Researcher: The site on the phosphocarrier protein HPr, from Gammaproteobacteria, sets a positively charged arginine and a few polar groups beside exposed hydrophobic side chains. How does a 66-residue minibinder cover such a mixed surface?

The target sequence is: MPAREITIINKLGLHARAAAKFVGVASCYSCDIGLGRSADQTVDGKSIMAVMMLAAGQGTTLHLKTEGQDAEKAMDALVALIENRFDEGE

The starting binder is: DISHLSKAQKILYRILRPILKRFLKKNGPPDASEKEIDKITDLMTLESVSQVRKALNKLGIKGFNQ

Here is the predicted structure of the unmutated complex.
């Protein structure tokens, strides 16, 4: 079961557009995906409303968990999206 | 496209969508295009309708699925 701490690095943080991109990638995978401010309290990473409500600004460290048959691929894709600043350039 | 939704679900979708669009325009990224706003609004609205459907199903209320 992959689990990582990942820091939000894009200027606007995990706002509506970034949340939509996260959910778009997450929805390509069948595994369960959890994202949260703590390891114990994750929200459904396939829910745009739940992800937006984290309100994670630039510099916030989140816990990302994936569980299921494609969990490793999902983790790699989501980490890559976050590390690429949600394709926002800044 | 909402063609897969029931009549009641389409009614709720049409009520919620403009509300969620206004919310997103006020609180979303300032540089988002109208196309991006519409796409995100549709995702939020579909999710909201789905959550209402699930809540009503748990309560045994079936008319929303028709």
């Amino acid at each position: 079961m992959p689990a990582r701490e990942i820091t939000i690095i894009n200027k606007l943080g995990l706002h509506a557009r970034a949340a939509a991109k996260f959910v778009g990638v997450a929805s390509c995978y069948s595994c369960d995906i959890g994202l949260g401010r703590s390891a114990d309290q994750t929200v459904d990473g396939k829910s745009i409303m739940a992800v937006m409500m984290l309100a994670a600004g630039q510099g916030t460290t989140l816990h990302l968990k994936t569980e299921g048959q494609d969990a490793e691929k999902a983790m790699d894709a989501l980490v890559a999206l976050i590390e690429n600043r949600f394709d926002e350039g800044e | 496209d909402i063609s897969h939704l029931s009549k009641a679900q389409k009614i709720l979708y049409r009520i919620l969508r403009p509300i969620l669009k206004r919310f997103l325009k006020k609180n979303g990224p300032p540089d988002a295009s109208e196309k991006e706003i519409d796409k995100i609004t549709d995702l939020m609205t579909l999710e909201s309708v789905s959550q209402v459907r699930k809540a009503l199903n748990k309560l045994g209320i079936k008319g929303f699925n028709q």

Modeller: The structures and binding effects we discuss are all computed, not measured. In the starting model, binder loop residue Pro29 rests against target His15 and Arg17, while binder Asp31 and Glu36 form salt bridges with that arginine. Along the binder's second helix, Ile40 meets target Ala16, Arg17 and Ala20, Leu43 meets target Ile48, and Met44 covers target Ile48, Met49 and Met52. Binder Glu47 supplies hydrogen bonds around target Ser47. This design is the running best until a variant beats it.

Researcher: Is binding to HPr lower or higher after the binder mutation Glu36→Leu?

Modeller: Lower, by prediction. Glu36, on the second helix, pairs its negative charge with target Arg17, which leucine cannot do. The variant has no reliable docked structure, so the lost salt bridge is only an inferred cause. The starting design remains the running best.

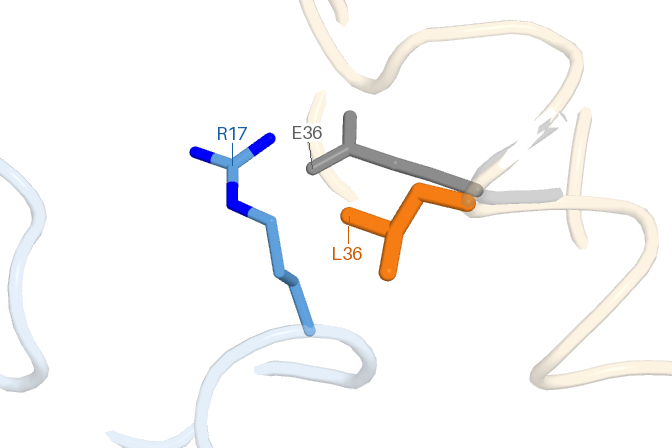
Glu36→Leu laid onto the earlier design's pose beside target Arg17, with the old side chain gray, the new one orange and the target blue. These views use one predicted model apiece and draw its polar contacts as dashes; a bond that most other predictions lack is treated as absent in the text.

Researcher: Say what Ala32→Met does to the interaction.

Modeller: It is predicted to tighten it. Alanine in this binder loop only grazes target Arg17, whereas methionine lies against it. Arginine has a hydrocarbon stalk as well as a charged tip, and the longer side chain probably makes use of that surface. Met32 is carried forward.

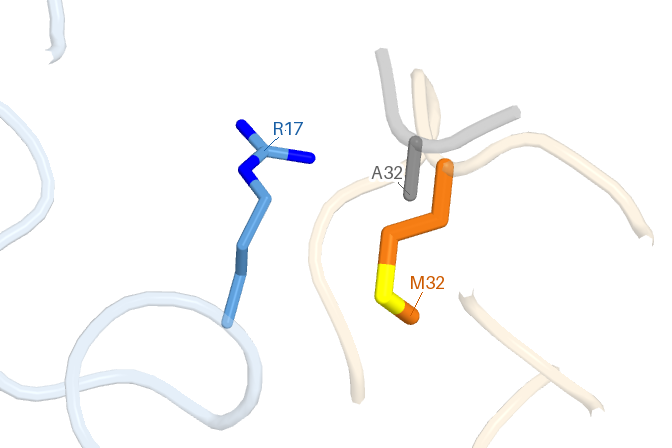
Ala32→Met beside target Arg17.

Researcher: Summarise the binding consequence of Glu47→Phe.

Modeller: Greatly reduced binding is predicted. Glu47, on the second helix, hydrogen-bonds to target Ser47 and to the backbone of target Ile48 and Met49. A phenyl ring has no oxygen to accept those bonds, which may be why the model cannot place this variant with confidence. The mutation is dropped.

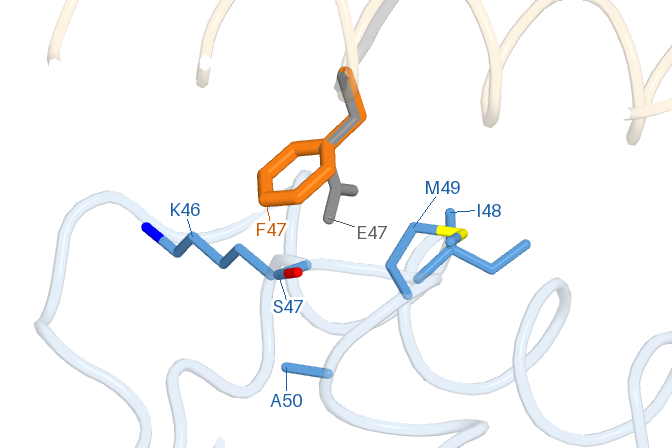
Glu47→Phe laid onto the earlier design's pose, near target Ser47, Ile48 and Met49.

Researcher: Is binding lower or higher after Met44→Tyr?

Modeller: Far lower in the prediction, so Met44 stays. From the second helix, it fits against the hydrophobic cluster of target Ile48, Met49 and Met52. No dependable arrangement emerges with tyrosine. A rigid ring with a polar hydroxyl plausibly suits that patch less well than a flexible, nonpolar chain.

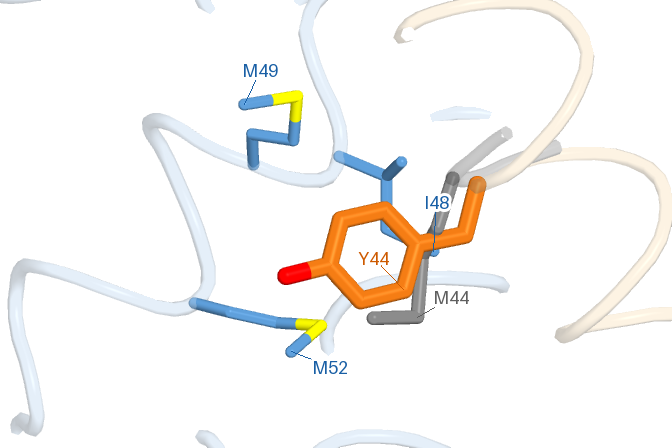
Met44→Tyr with target Ile48, Met49 and Met52.

Researcher: What does Leu43→Met do to the interaction?

Modeller: It tightens the modelled interaction. Leucine at this second-helix position reaches only target Ile48. Methionine keeps that contact and adds target Ala20 and Val23, apparently because its unbranched chain extends farther across the nonpolar surface. The running best now carries Ala32→Met/Leu43→Met.

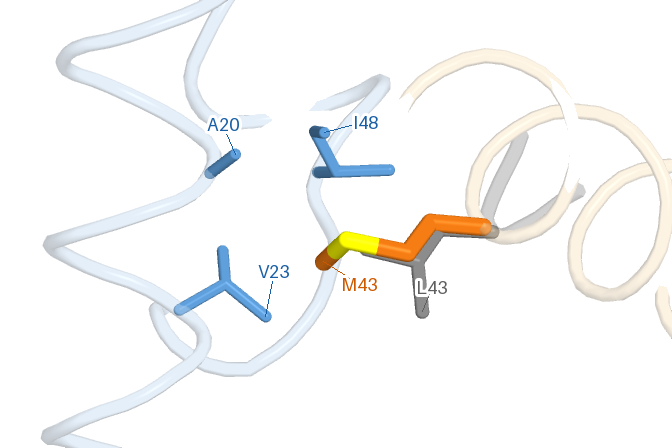
Leu43→Met with target Ala20, Val23 and Ile48.

Researcher: Summarise the consequence of Met43→Tyr.

Modeller: Sharply reduced binding, as computed. Tyrosine keeps target Val23 but gives up Ala20 and Ile48, and binder Ile40 loses its contact with target Ala16. The bulky ring seems unable to lie where methionine does, and may displace the neighbouring turn of helix. Met43 is retained.

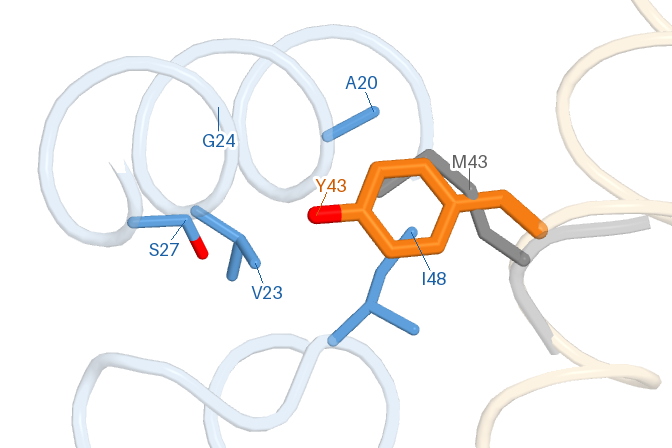
Met43→Tyr among target Ala20, Val23, Gly24, Ser27 and Ile48.

Researcher: Does binding come out lower or higher with Pro29→Glu?

Modeller: Predicted binding is lower. In the running best, this loop proline leans on target His15. Glutamate touches target His15 and Ala16, hydrogen-bonding to the histidine and to the alanine's backbone, and binder Phe23 gains contact with target Met52. However, target Arg17 loses its salt bridge to binder Asp31 and its contact with binder Ile40, while binder Met44 leaves target Met52. Proline's rigidity may hold the loop in a shape worth more than the new bonds, and it stays.

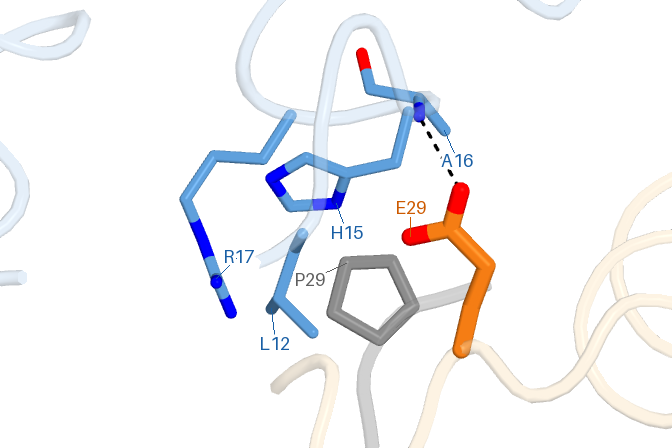
Pro29→Glu with target Leu12, His15, Ala16 and Arg17.

Researcher: Say what Met44→Phe does to the interaction.

Modeller: It is expected to loosen it, so the mutation is not kept. Phenylalanine meets the same target residues as methionine, Ile48, Met49 and Met52, so the contacts do not explain the difference. Taken with tyrosine, it suggests that a flexible chain fits here better than a flat ring.

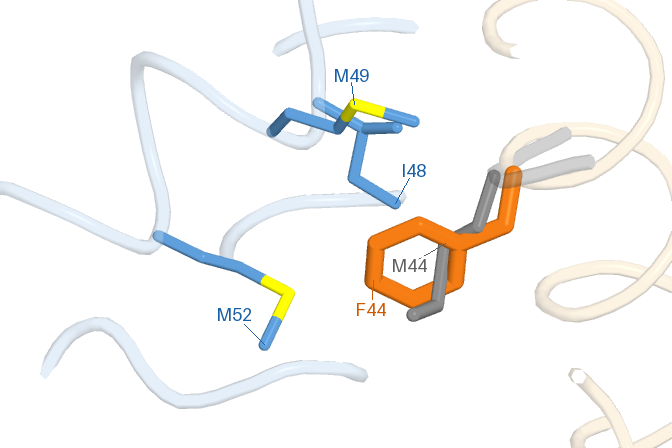
Met44→Phe with target Ile48, Met49 and Met52.

Researcher: What is the binding consequence of Ile40→Glu?

Modeller: Much weaker predicted binding. Binder Ile40 sits over target Ala16, Arg17 and Ala20, and the glutamate variant finds no trustworthy placement. Although an acid might seem a natural partner for the arginine, it would probably have to shed water against the alanines, whose methyl groups cannot compensate. Ile40 stays.

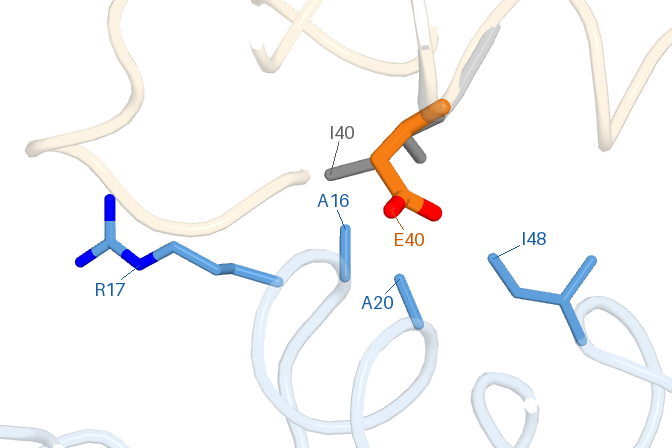
Ile40→Glu laid onto the earlier design's pose, near target Ala16, Arg17, Ala20 and Ile48.

Researcher: Is binding lower or higher after Pro29→Trp?

Modeller: Far lower, the model indicates. Tryptophan keeps target His15 and also reaches Leu12 and Arg17. Elsewhere, binder Ile40 parts from target Arg17, and binder Met44 from target Ile48 and Met52. As with glutamate, local gains in the loop appear to come at the expense of helix packing, so proline remains.

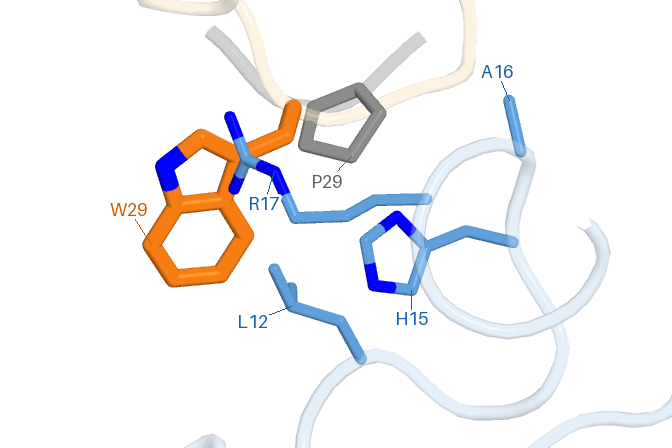
Pro29→Trp with target Leu12, His15, Ala16 and Arg17.

Researcher: What does Asp31→Gln do to the interaction?

Modeller: It loosens it in the prediction. The loop aspartate forms a salt bridge with target Arg17, which neutral glutamine only brushes. Binder Ile40 also loses that arginine, and binder Met44 loses target Ile48 and Met52. The charge pair may therefore help to seat the wider interface. Asp31 is kept.

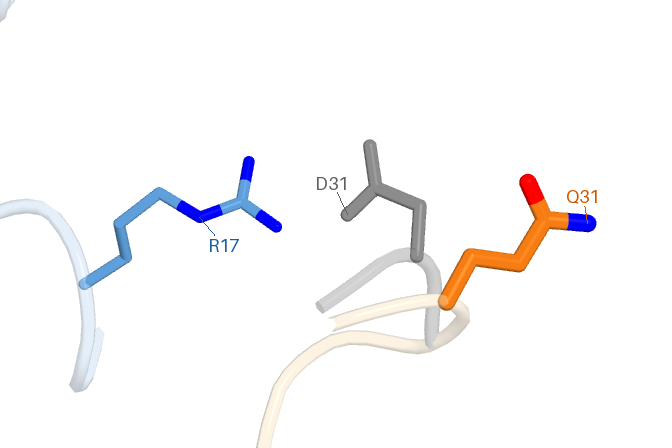
Asp31→Gln beside target Arg17.

Researcher: Summarise the consequence of Met43→Val.

Modeller: Reduced binding is expected. Valine retains target Ile48 but not Ala20 or Val23, and binder Met44 slips off target Met52. Valine is hydrophobic, but it is probably too short to span this patch, and its early branching is less suited to a helix. The running best is unchanged.

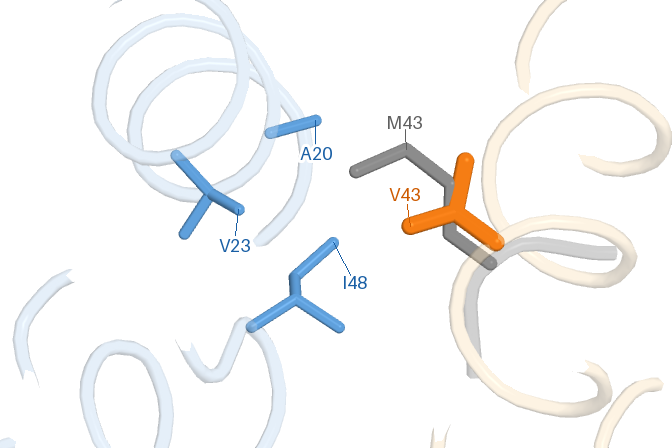
Met43→Val with target Ala20, Val23 and Ile48.

Researcher: Is binding lower or higher with Asp31→Tyr?

Modeller: Much lower, as modelled, and the aspartate stays. The salt bridge to target Arg17 gives way to a glancing touch. Loss of charge fits both replacements at this position, though the contacts do not show why tyrosine fares worse than glutamine.

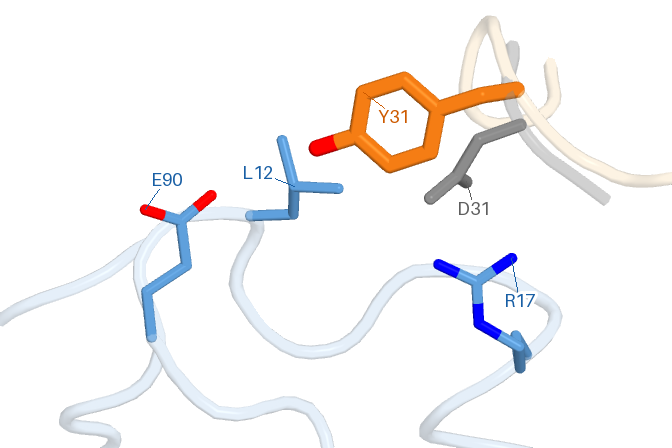
Asp31→Tyr with target Leu12, Arg17 and Glu90.

Researcher: Say what Glu36→Tyr does to the interaction.

Modeller: It is predicted to loosen it severely. The mutation removes the helix's salt bridge to target Arg17, and the binder's position becomes uncertain. Neither leucine nor tyrosine substitutes for glutamate, which points to the negative charge as the useful feature. Glu36 remains.

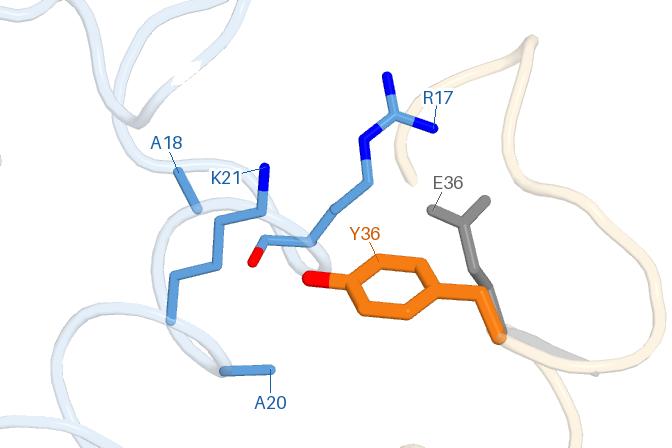
Glu36→Tyr laid onto the earlier design's pose, near target Arg17, Ala18, Ala20 and Lys21.

Researcher: How would you summarise binding for Pro29→Lys?

Modeller: Greatly reduced, by prediction, so it is set aside. Proline rests on target His15, whereas the lysine variant yields no convincing complex. Like the other replacements, lysine removes proline's restraint on the loop, and its positive charge may also be repelled by target Arg17.

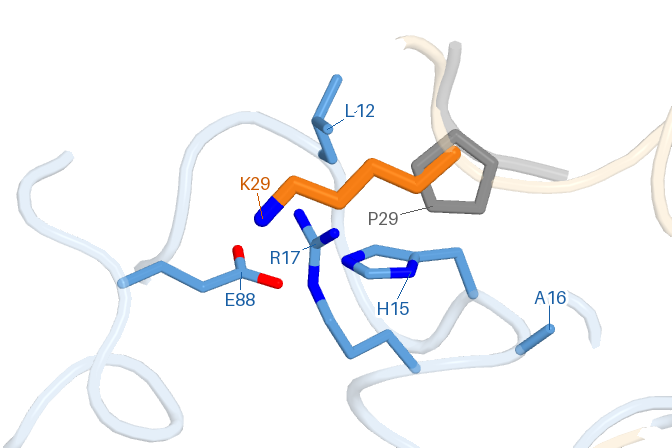
Pro29→Lys laid onto the earlier design's pose, near target Leu12, His15, Ala16 and Arg17.

Researcher: Is binding lower or higher after Phe23→Val in the binder?

Modeller: Neither; predicted binding is essentially the same. This first-helix phenylalanine only skims target Met52, and valine makes no lasting contact with HPr. Binder Met44 loses target Ile48 without evident cost. The position seems peripheral, and with nothing gained the running best keeps Phe23.

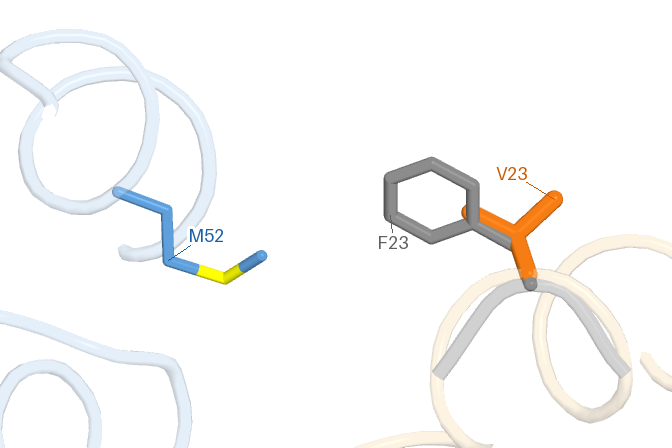
Binder Phe23→Val beside target Met52.

Researcher: What does Glu47→Arg do to the interaction?

Modeller: It greatly loosens the computed interaction and is not adopted. Glutamate hydrogen-bonds to target Ser47 and the backbone of target Ile48 and Met49, while the arginine variant cannot be placed reliably. Backbone NH groups at the start of a helix generally favour a negatively charged acceptor, so a positively charged donor is a likely mismatch.

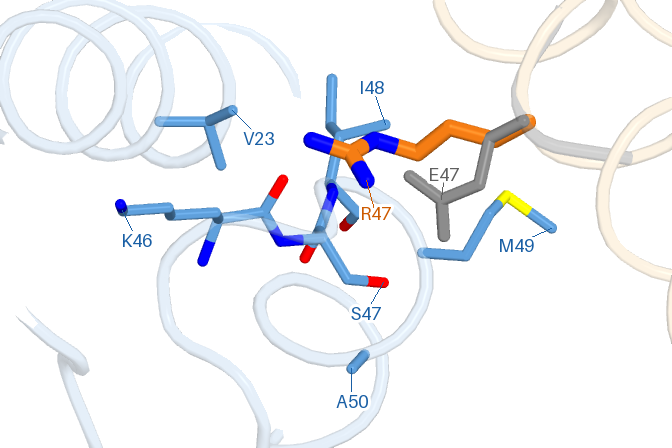
Glu47→Arg laid onto the earlier design's pose, near target Lys46, Ser47, Ile48 and Met49.

Researcher: Summarise the binding consequence of Met43→Arg.

Modeller: A large predicted reduction, so methionine stays. It spans target Ala20, Val23 and Ile48, and with arginine the model settles on no credible fit. Arginine has length and flexibility, but would presumably bury a charge against nonpolar side chains.

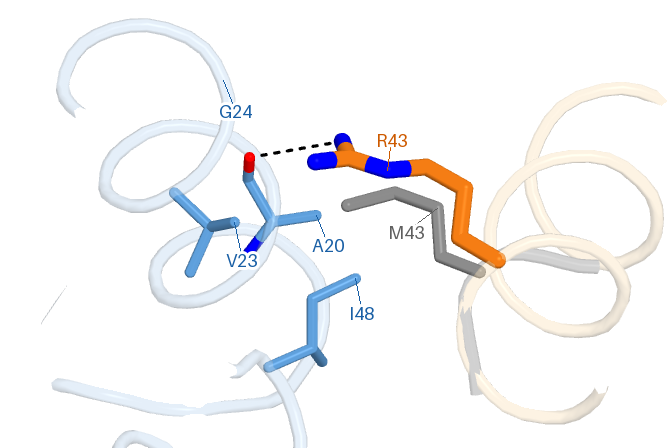
Met43→Arg with target Ala20, Val23, Gly24 and Ile48.

Researcher: Is binding lower or higher after Glu47→Asp?

Modeller: Higher, according to the prediction. Aspartate preserves the hydrogen bonds to target Ser47 and the backbone of target Ile48 and Met49, and now nestles against Ile48 as well as the other two. At target Arg17, binder Glu36 gains close packing while binder Ile40 loses it. The shorter acid may deliver the same charge with a closer fit and less flexibility to give up. Asp47 joins the running best.

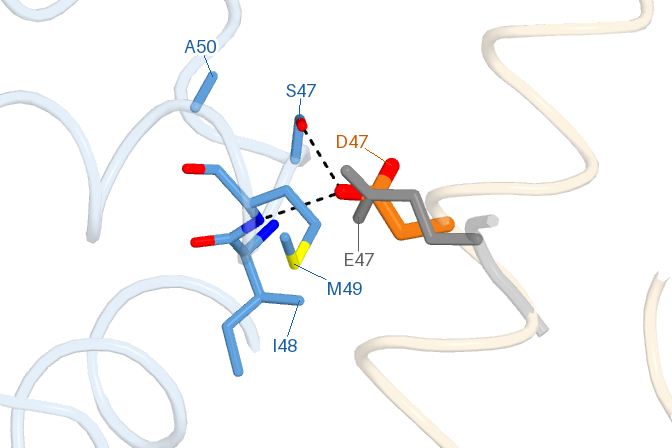
Glu47→Asp with target Ser47, Ile48, Met49 and Ala50.

Researcher: Which design is best overall?

Modeller: The one carrying Ala32→Met/Leu43→Met/Glu47→Asp. Its predicted binding is far better than that of the starting design, and its interface is modelled with confidence.

Its sequence is: DISHLSKAQKILYRILRPILKRFLKKNGPPDMSEKEIDKITDMMTLDSVSQVRKALNKLGIKGFNQ

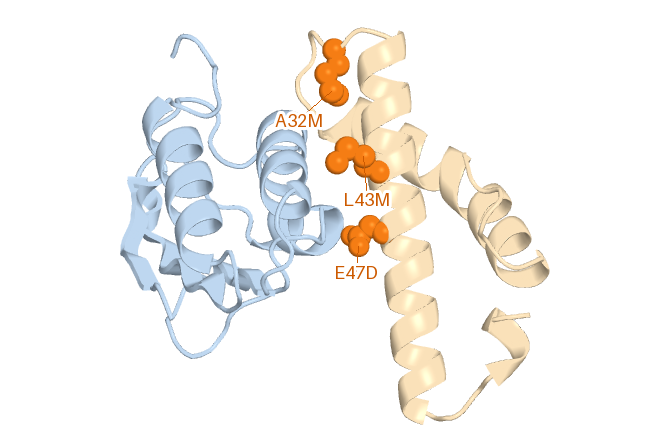
The whole final complex, with HPr pale blue, the binder pale orange and the side chains that differ from the start as orange spheres.

Researcher: What does this target want from a binder?

Modeller: The predictions favour a hydrophobic centre flanked by acidic anchors. On one side, binder Asp31 and Glu36 pair with target Arg17. Nearby, Pro29 rests on target His15 and probably shapes the loop, and methionine is preferred to alanine at binder position 32, although it is not among the final model's main contacts. On the other side, binder position 47 calls for an acid, preferably aspartate, to hydrogen-bond with target Ser47 and the adjoining backbone.

Between them, the models favour nonpolar, nonaromatic side chains: binder Ile40 over target Ala16 and Ala20, binder Met43 across target Ala20, Val23 and Ile48, and binder Met44 against target Ile48, Met49 and Met52. They disfavour removing any of the three acids, placing charge at binder positions 40 or 43, putting rings at 43 or 44, and shortening 43. They also disfavour replacing Pro29, even with a residue that makes more contacts of its own.